# Substitutions in a minibinder against a bacterial proline dipeptidase

The target was a bacterial proline dipeptidase.

Target sequence: MNQKRLEKVLEGMTQAGLSQMIISDPTNIFYLTGKWINPGERMLVLLIRSEQIPTLFVNELFPIREKLGLDVVTYNDSQDPIALLLPHIAPDKPLGVDKNWPARFLIELMHQSPIPIKDFVDISSIVDSVRAIKDDMEQQLMREASHINDQAMERVLHLIPNLHTEKKVSRLLLDIYEELGADGYSFEPIIAYGPNGADPHHESDSTTSLKEGDSVIIDIGCRKNFYCSDMTRTVFYKKADDLQRKIYNIVLEANLKAIETVKPGVRFCDIDAAARNHIENFGFGGYFTHRTGHSIGLDVHETGDVSSVNTDIVQEGMIFSIEPGIYLPGKFGVRIEDLVLVTPTGCEVLNHFPKELQIVD

Starting binder sequence: SKKELIFKKGNKTLFMHTNKEGKLFTLRYEVNGQLEWFVVAKSKEQADAFIKEFDKYKDLSPETVVDFMIRYEREHLN

Modelled complex:
Amino acid sequence: MNQKRLEKVLEGMTQAGLSQMIISDPTNIFYLTGKWINPGERMLVLLIRSEQIPTLFVNELFPIREKLGLDVVTYNDSQDPIALLLPHIAPDKPLGVDKNWPARFLIELMHQSPIPIKDFVDISSIVDSVRAIKDDMEQQLMREASHINDQAMERVLHLIPNLHTEKKVSRLLLDIYEELGADGYSFEPIIAYGPNGADPHHESDSTTSLKEGDSVIIDIGCRKNFYCSDMTRTVFYKKADDLQRKIYNIVLEANLKAIETVKPGVRFCDIDAAARNHIENFGFGGYFTHRTGHSIGLDVHETGDVSSVNTDIVQEGMIFSIEPGIYLPGKFGVRIEDLVLVTPTGCEVLNHFPKELQIVD
Amino acid sequence: SKKELIFKKGNKTLFMHTNKEGKLFTLRYEVNGQLEWFVVAKSKEQADAFIKEFDKYKDLSPETVVDFMIRYEREHLN
């Protein structure tokens, strides 16, 4: 049990007017306990109550051999786990529940309670807010994952002239990550040749042939020690024409302007505006069709979007992506992405791979 | 910011986008809805001068129009 993280979660619970809450998300349970458990269809609950030791409800198929600094209640498949949980819930007080708890468990809890539970509160934001601020160890793990991803990008660039399909490059990337000591992908890679790059959500395919002069969007991330990396570079096969260079430079400057804006006390929307306004100044705002970035950590996408609507204040220790793009239907796209760690006076860029326009041949 | 249609004939269009501050004027030449070239003027006077000269090339092939736009940008806008 990480006591500093638990204390922050307990503070958030108190500030929300709650004395009891259920955490069911395996990532949040790992964050607090250090134990990774994938329960499948079985109930997994970390119950947190004021002035009580946390209680973990877990199927005995997932043995807990370590001392985690919490109470463990085990059950087998012939027992009703909701019946075991209910005696620990005070029905006359609000119950916090995270948004990812399967509704079937919540419904069964409601049906089995002899007294209707007074109120339910979504507590996802409590743990999300604590996870948003990376401690020193998390920052170092994120730097390590990003360093591995820099090396992987170099390796992927050497694969491009081999004329593999987009899907083949993705498969070879998994081997590269294993050679570099990563634990695998943090997300399904996006490799987009030429016009495929005009779709920011393109899924790498097995049919598109790379042609001389095509743009190549490479959006890749590895997982290392449970922490994610994420980086995008756009390169050009054998040549880049003058239109591609002009669009690339607009996107690069948008990326740099957004990074320059990152410091404690600005809003996430101010960072988005720095990138978005630059692209809009050249009339390409309608071709920048997504948020500027997202928060990242144990999950590749965490709460805290760098978007036009997020008025939350950026704080020291937050980590998020900066990934502006311009996508020209039927022609090509450009995206340039880095992760930033917020420092007391600005930010540290975690990616150390060149952003100047590169031609691979 | 505003987008104005400057020229349309068949599958060819020229749009002018003026930024929010009224200081940048992007002229985008499109064929079949796809961007072929763009230039950026830093004043209304530069934008109007470009449009006047574009009018002499507007009916020519897309390749010839793009060649004109590249030369004009190099000589007058950069």
């Amino acid at each position: 049990m990480n006591q500093k993280r638990l204390e922050k979660v307990l503070e958030g619970m108190t500030q929300a007017g709650l004395s009891q809450m259920i955490i069911s998300d395996p990532t949040n349970i790992f964050y607090l306990t250090g134990k990774w458990i994938n329960p499948g269809e079985r109930m997994l609950v970390l119950l947190i109550r004021s002035e009580q030791i946390p209680t973990l409800f877990v199927n005995e198929l997932f043995p807990i051999r370590e001392k985690l600094g919490l109470d463990v209640v085990t059950y087998n498949d012939s027992q009703d786990p909701i019946a075991l949980l209910l005696p620990h819930i005070a029905p006359d007080k609000p119950l916090g529940v995270d948004k990812n708890w399967p509704a079937r468990f919540l419904i069964e809890l409601m049906h089995q309670s002899p007294i209707p539970i007074k109120d339910f509160v979504d507590i996802s934001s409590i743990v999300d807010s604590v996870r948003a601020i990376k401690d020193d160890m998390e920052q170092q793990l994120m730097r390590e994952a990003s360093h591995i991803n820099d090396q992987a990008m170099e390796r992927v660039l050497h694969l491009i002239p081999n004329l593999h399909t987009e899907k083949k490059v993705s498969r070879l990337l998994l081997d590269i990550y294993e050679e570099l000591g990563a634990d695998g992908y943090s997300f399904e890679p996006i490799i987009a040749y030429g016009p495929n790059g005009a779709d920011p959500h393109h899924e790498s395919d097995s049919t598109t042939s790379l042609k001389e002069g095509d743009s190549v969007i490479i959006d890749i991330g590895c997982r290392k020690n449970f922490y994610c990396s994420d980086m995008t570079r756009t390169v050009f096969y054998k040549k880049a024409d003058d239109l591609q260079r002009k669009i690339y430079n607009i996107v690069l400057e948008a990326n740099l302007k957004a990074i320059e804006t990152v410091k404690p006390g600005v809003r996430f929307c101010d960072i988005d505006a720095a990138a978005r306004n630059h692209i809009e100044n050249f009339g390409f705002g309608g071709y920048f069709t997504h948020r500027t970035g997202h928060s990242i950590g144990l999950d590749v996408h965490e709460t805290g979007d760098v978007s036009s609507v997020n008025t939350d204040i950026v704080q020291e220790g937050m980590i998020f992506s900066i990934e502006p793009g311009i996508y020209l239907p039927g022609k090509f796209g450009v995206r340039i992405e880095d992760l930033v760690l917020v420092t007391p006076t600005g930010c540290e860029v975690l990616n150390h791979f060149p952003k100047e326009l590169q031609i691979v041949d | 910011s505003k987008k104005e249609l400057i020229f349309k004939k068949g599958n060819k269009t020229l749009f002018m986008h003026t930024n929010k501050e009224g200081k940048l004027f992007t002229l985008r030449y499109e064929v079949n809805g796809q961007l072929e070239w763009f230039v950026v003027a830093k004043s209304k006077e530069q934008a109007d001068a470009f449009i006047k000269e574009f009018d002499k090339y507007k009916d020519l092939s897309p390749e010839t129009v793009v060649d004109f736009m590249i030369r004009y940008e190099r000589e007058h806008l950069n």

Every structure and binding outcome described here was predicted by computation, and none was measured.

Mutant 1. F38W replaced Phe38, on the binder's fourth strand, which packed against the target's helical residues Leu243, Lys246, Ile247, Ile250 and Phe284 and made a backbone hydrogen bond to Lys246. Its predicted effect was to weaken binding greatly. No reliable bound arrangement emerged, perhaps because tryptophan's fused rings were too broad for this largely hydrophobic site. The starting binder remained the best design so far.

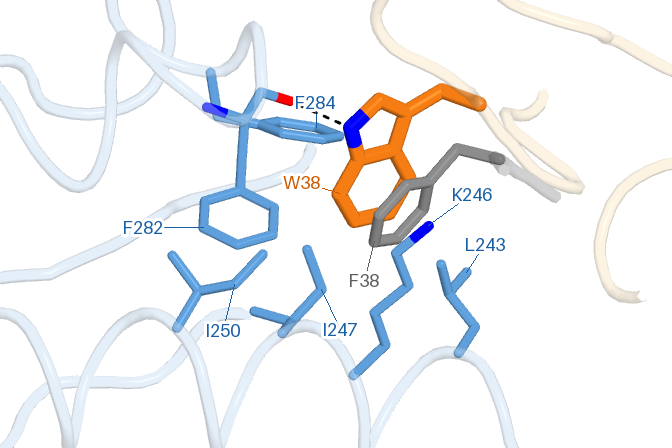
F38W beside target residues Leu243, Lys246, Ile247, Ile250, Phe282 and Phe284, with the old side chain gray, the new one orange and the target's residues blue. Here and below, any dashes link polar atoms that lie close in one sampled model; the text follows the consensus of the predictions, so the two can differ.

Mutant 2. E21D shortened a binder loop residue, Glu21, that only grazed the target's Asn281. The substitution likely made the binder neither tighter nor looser. Asp21 had no consistent contact with the target, but there had been little to lose. Glu21 was kept.

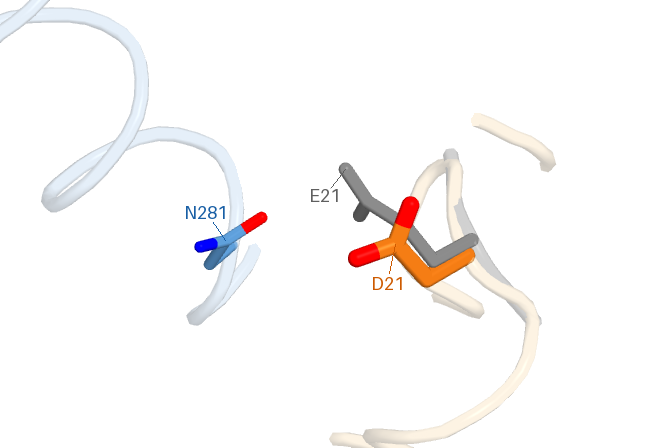
E21D and the target's Asn281.

Mutant 3. E21T removed the charge from the same glutamate at the edge of Asn281. With this substitution, affinity was expected to stay about where it was. Thr21 also found no lasting partner, suggesting that neither length nor charge mattered much here. Glu21 again stayed.

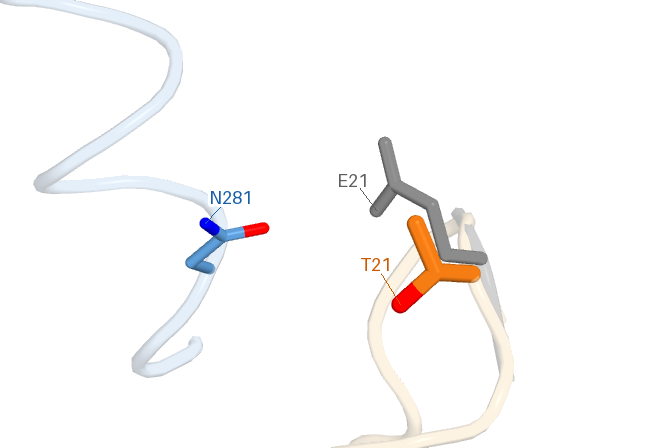
E21T and the target's Asn281.

Mutant 4. L35P altered the binder's fourth strand, where Leu35 packed against the target's Leu243, Phe284 and Leu328 and made a backbone hydrogen bond to Lys331. What it did in the prediction was weaken binding sharply. Pro35 merely brushed those residues and Tyr287, while the binder's Gln34 traded its packing on Gly330 for a hydrogen bond to the backbone of Pro329. Proline probably reached the hydrophobic patch poorly and, lacking an amide hydrogen, may also have disturbed the strand. Leu35 was retained.

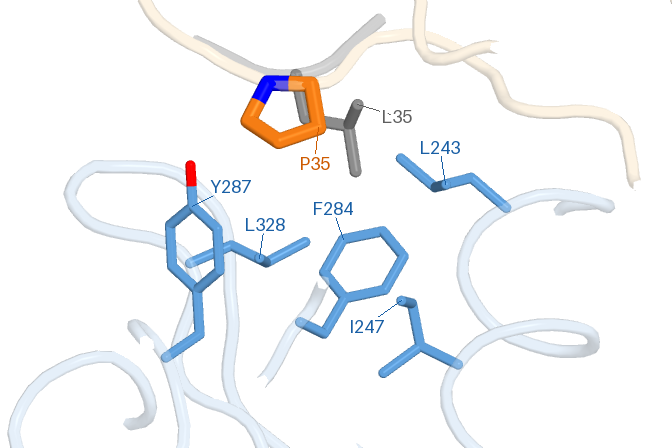
L35P with target residues Leu243, Ile247, Phe284, Tyr287 and Leu328.

Mutant 5. L35R put a long, charged side chain in place of the leucine lying against the target's Leu243, Phe284 and Leu328. It likely made a far looser binder than the best design so far. The mutant could not be placed on the target with confidence. Burying a charge among nonpolar groups is costly, so this position seemed to need a hydrophobic side chain able to fill the patch. The substitution was dropped.

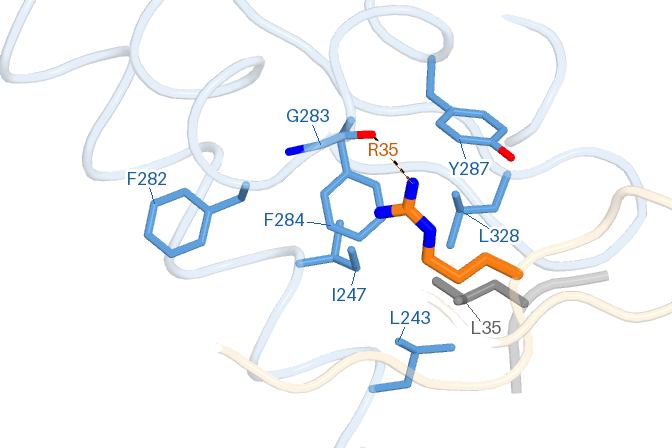
L35R with target residues including Leu243, Phe284, Tyr287 and Leu328.

Mutant 6. T26L changed Thr26, on the binder's third strand, which packed on the target's Phe282 and hydrogen-bonded to its backbone. Predicted affinity fell steeply. There was no dependable model of the complex to inspect, but leucine is larger and has no hydroxyl, so crowding or the loss of that bond could have been responsible. Thr26 stayed.

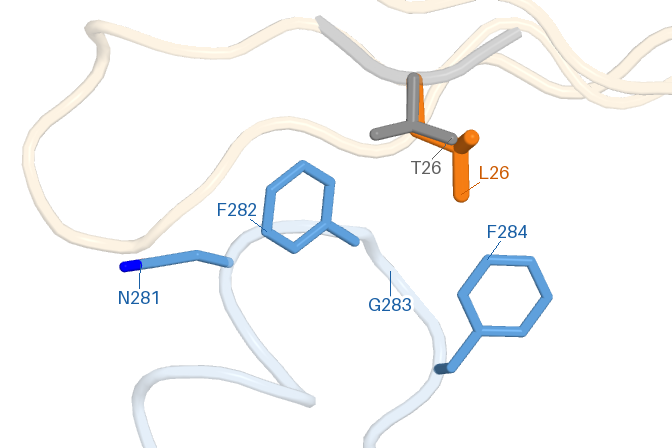
T26L, laid onto the earlier design's pose, with target residues Asn281, Phe282, Gly283 and Phe284.

Mutant 7. F38L exchanged the binder's ring among the target's Leu243, Lys246, Ile247, Ile250 and Phe284 for a branched aliphatic group. Its computed effect was to weaken binding severely. The binding mode became uncertain. Hydrophobicity alone was apparently not enough, as the smaller leucine could not reproduce the flat face of a phenyl ring. Phe38 was kept.

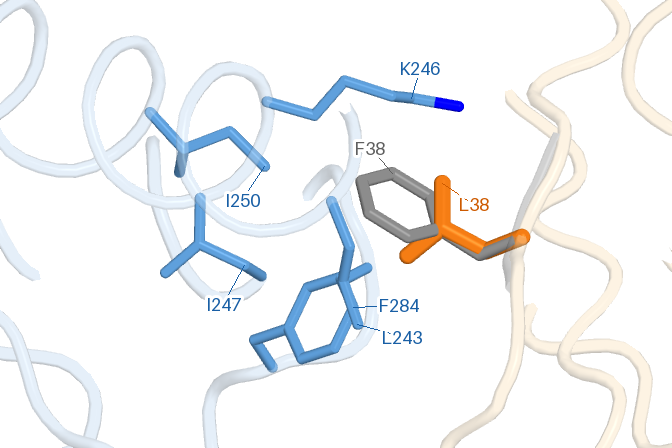
F38L, superimposed on the earlier design's pose, with target residues Leu243, Lys246, Ile247, Ile250 and Phe284.

Mutant 8. F38H offered a different aromatic ring to the same target site, between Leu243, Ile250 and Phe284. This likely made the binder much looser than the best design so far. Again no trustworthy complex formed. Histidine is flat, but its ring was probably too small and polar for these surroundings. The starting sequence still stood.

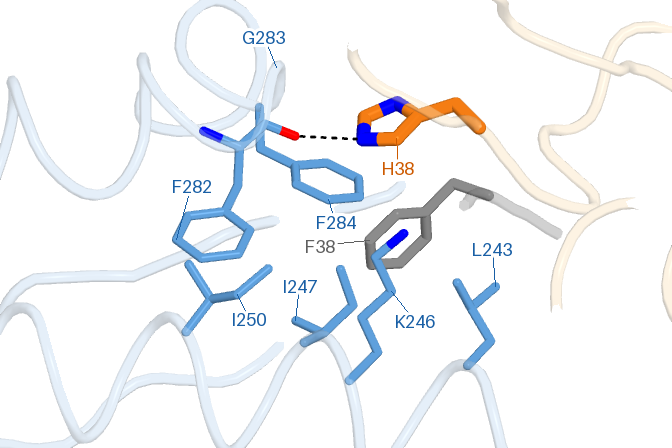
F38H with target residues including Leu243, Lys246, Ile247, Ile250 and Phe284.

Mutant 9. R28M replaced Arg28, on the binder's third strand, which hydrogen-bonded to the backbone of the target's Gly283 and packed on Phe284. With this substitution, affinity was expected to increase. Met28 gave up the hydrogen bond and packed against both residues, while the binder's Leu35 lost touch with Leu243. A flexible, nonpolar chain may have covered this surface without the cost of stripping water from a charge. The mutant became the best design so far.

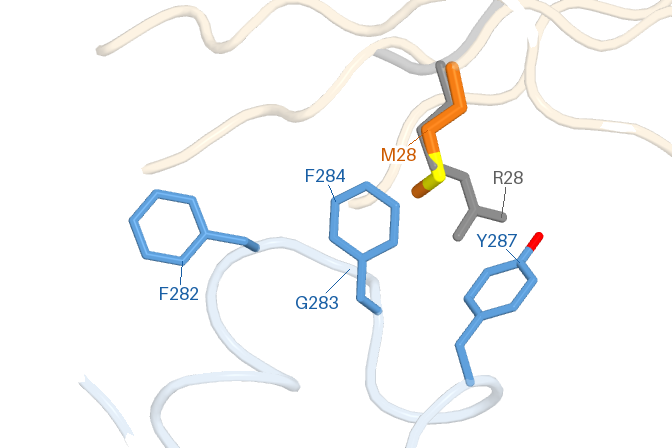
R28M with target residues Phe282, Gly283, Phe284 and Tyr287.

Mutant 10. W37F, made on the R28M design, reduced the size of a fourth-strand residue that lay against the target's Asp242, Leu243 and Lys246. Its predicted effect was to strengthen binding. Phe37 kept the same partners, and the binder gained packing from Leu24 to Asn281 and from Ile70 to Asp242. Hydrogen bonds from its His17 to the Glu280 backbone, Asn19 to Asn281 and Glu30 to Tyr287 disappeared. Removing tryptophan's bulk may have let the binder settle more comfortably, though the contacts did not establish this. R28M+W37F became the best design so far.

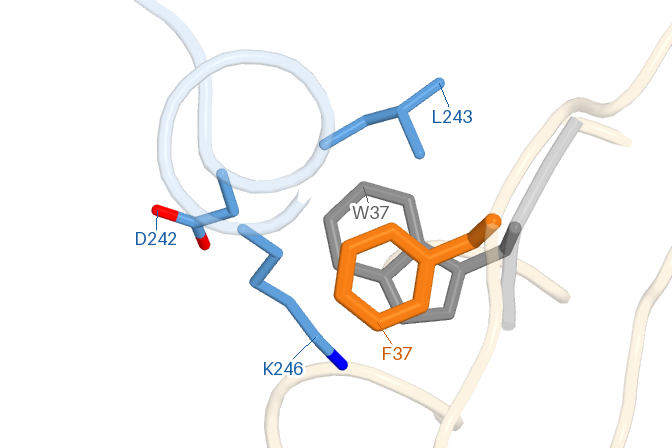
W37F with target residues Asp242, Leu243 and Lys246.

Mutant 11. F37S removed the binder's new ring from beside the target's Asp242, Leu243 and Lys246. It likely left the binder about as tight as the best design so far. Ser37 made no persistent contact. Elsewhere, the binder's Thr26 gained packing on Phe284, and its Glu73 came near the like-charged Asp242. A ring at position 37 thus seemed dispensable, which fitted the idea that W37F had helped by shedding bulk. Phe37 was carried forward.

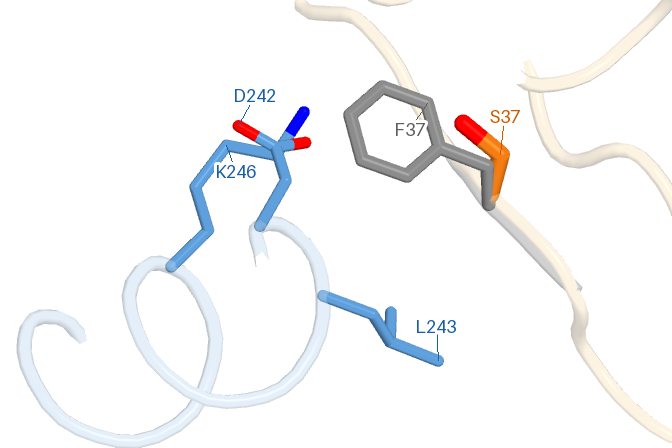
F37S with target residues Asp242, Leu243 and Lys246.

Mutant 12. F38D introduced a short acid where the binder's Phe38 packed against the target's Leu243, Lys246, Ile247, Ile250 and Phe284. Modelled affinity dropped heavily. Asp38 kept the backbone hydrogen bond to Lys246 but packed only on Phe284. The binder's Asn19 regained its bond to Asn281, while Leu24, Val40 and Ile70 lost their packing on Asn281, Phe282 and Asp242, respectively. Despite the nearby lysine, the site apparently needed nonpolar filling more than an opposite charge. The substitution was discarded.

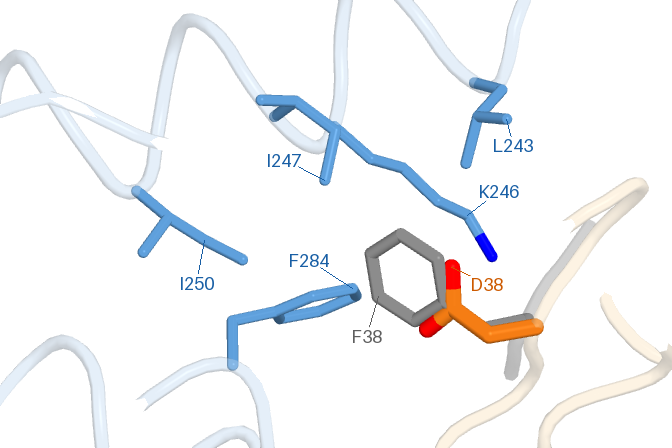
F38D with target residues Leu243, Lys246, Ile247, Ile250 and Phe284.

Mutant 13. E73Q neutralized Glu73, on the binder's second helix, which packed against the target's Lys246 and formed a salt bridge with it. The predicted effect was to leave binding essentially as it was. Gln73 hydrogen-bonded to the same lysine, so a neutral polar partner seemed an adequate stand-in. Glu73 remained.

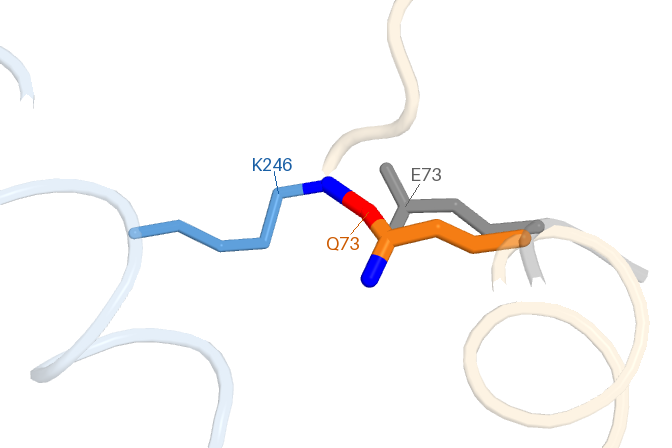
E73Q and the target's Lys246.

Mutant 14. F38Y added a hydroxyl to the binder's ring packed among the target's Leu243, Lys246, Ile247, Ile250 and Phe284. It likely made the binder neither tighter nor looser than the best design so far. Tyr38 kept the backbone hydrogen bond and the packing, except against Ile250. The binder's Asn19 recovered its bond to Asn281, while Leu24 lost contact there. Unlike the other replacements, tyrosine preserved the six-membered ring on a short stem, probably the shape this site required. Phe38 was kept.

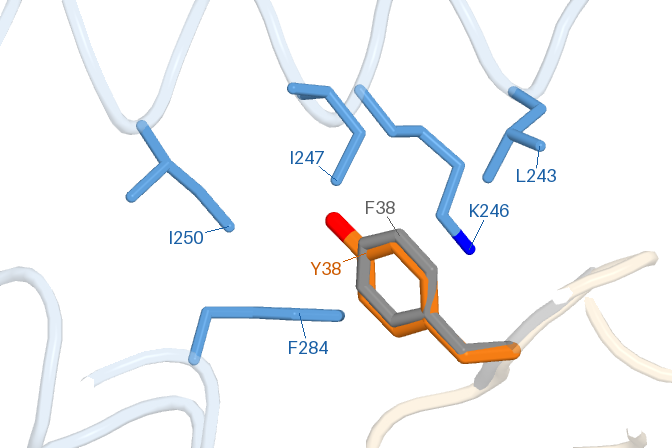
F38Y with target residues Leu243, Lys246, Ile247, Ile250 and Phe284.

The best design overall was R28M+W37F, which had a confidently modelled interface and was predicted to bind far better than the starting binder.

Final binder sequence: SKKELIFKKGNKTLFMHTNKEGKLFTLMYEVNGQLEFFVVAKSKEQADAFIKEFDKYKDLSPETVVDFMIRYEREHLN

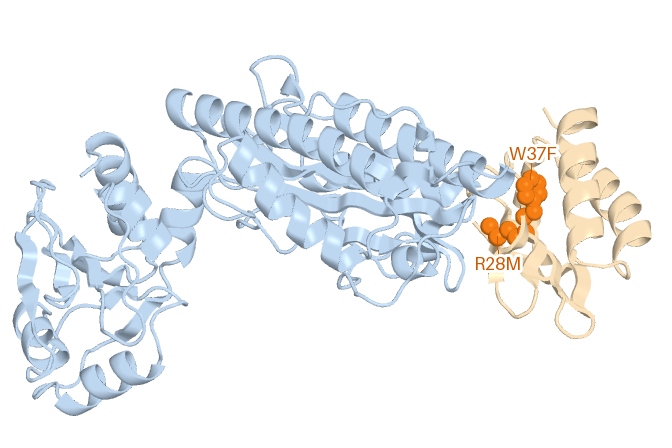
The whole final complex, with the target pale blue, the binder pale orange and the side chains that differ from the start as orange spheres.

The predictions favored a binder anchored on the target's hydrophobic surface around Phe284. Binder position 38 needed phenylalanine or tyrosine against the helix bearing Leu243, Lys246 and Ile247, and tryptophan, leucine, histidine and aspartate all fared much worse. Position 35 favored leucine against the target's Phe284 and Leu328 over proline or arginine. Position 26 favored threonine, with its hydrogen bond to the Phe282 backbone, over leucine.

Beside these anchors, the predictions preferred methionine to arginine at binder position 28, over the target's Gly283 and Phe284, and a residue smaller than tryptophan at position 37. Position 73 accepted either an acid or an amide facing Lys246, and position 21 was indifferent to the substitutions tried. Overall, the models favored well-fitted nonpolar side chains at the center of the interface, and disfavored charge or excess bulk there.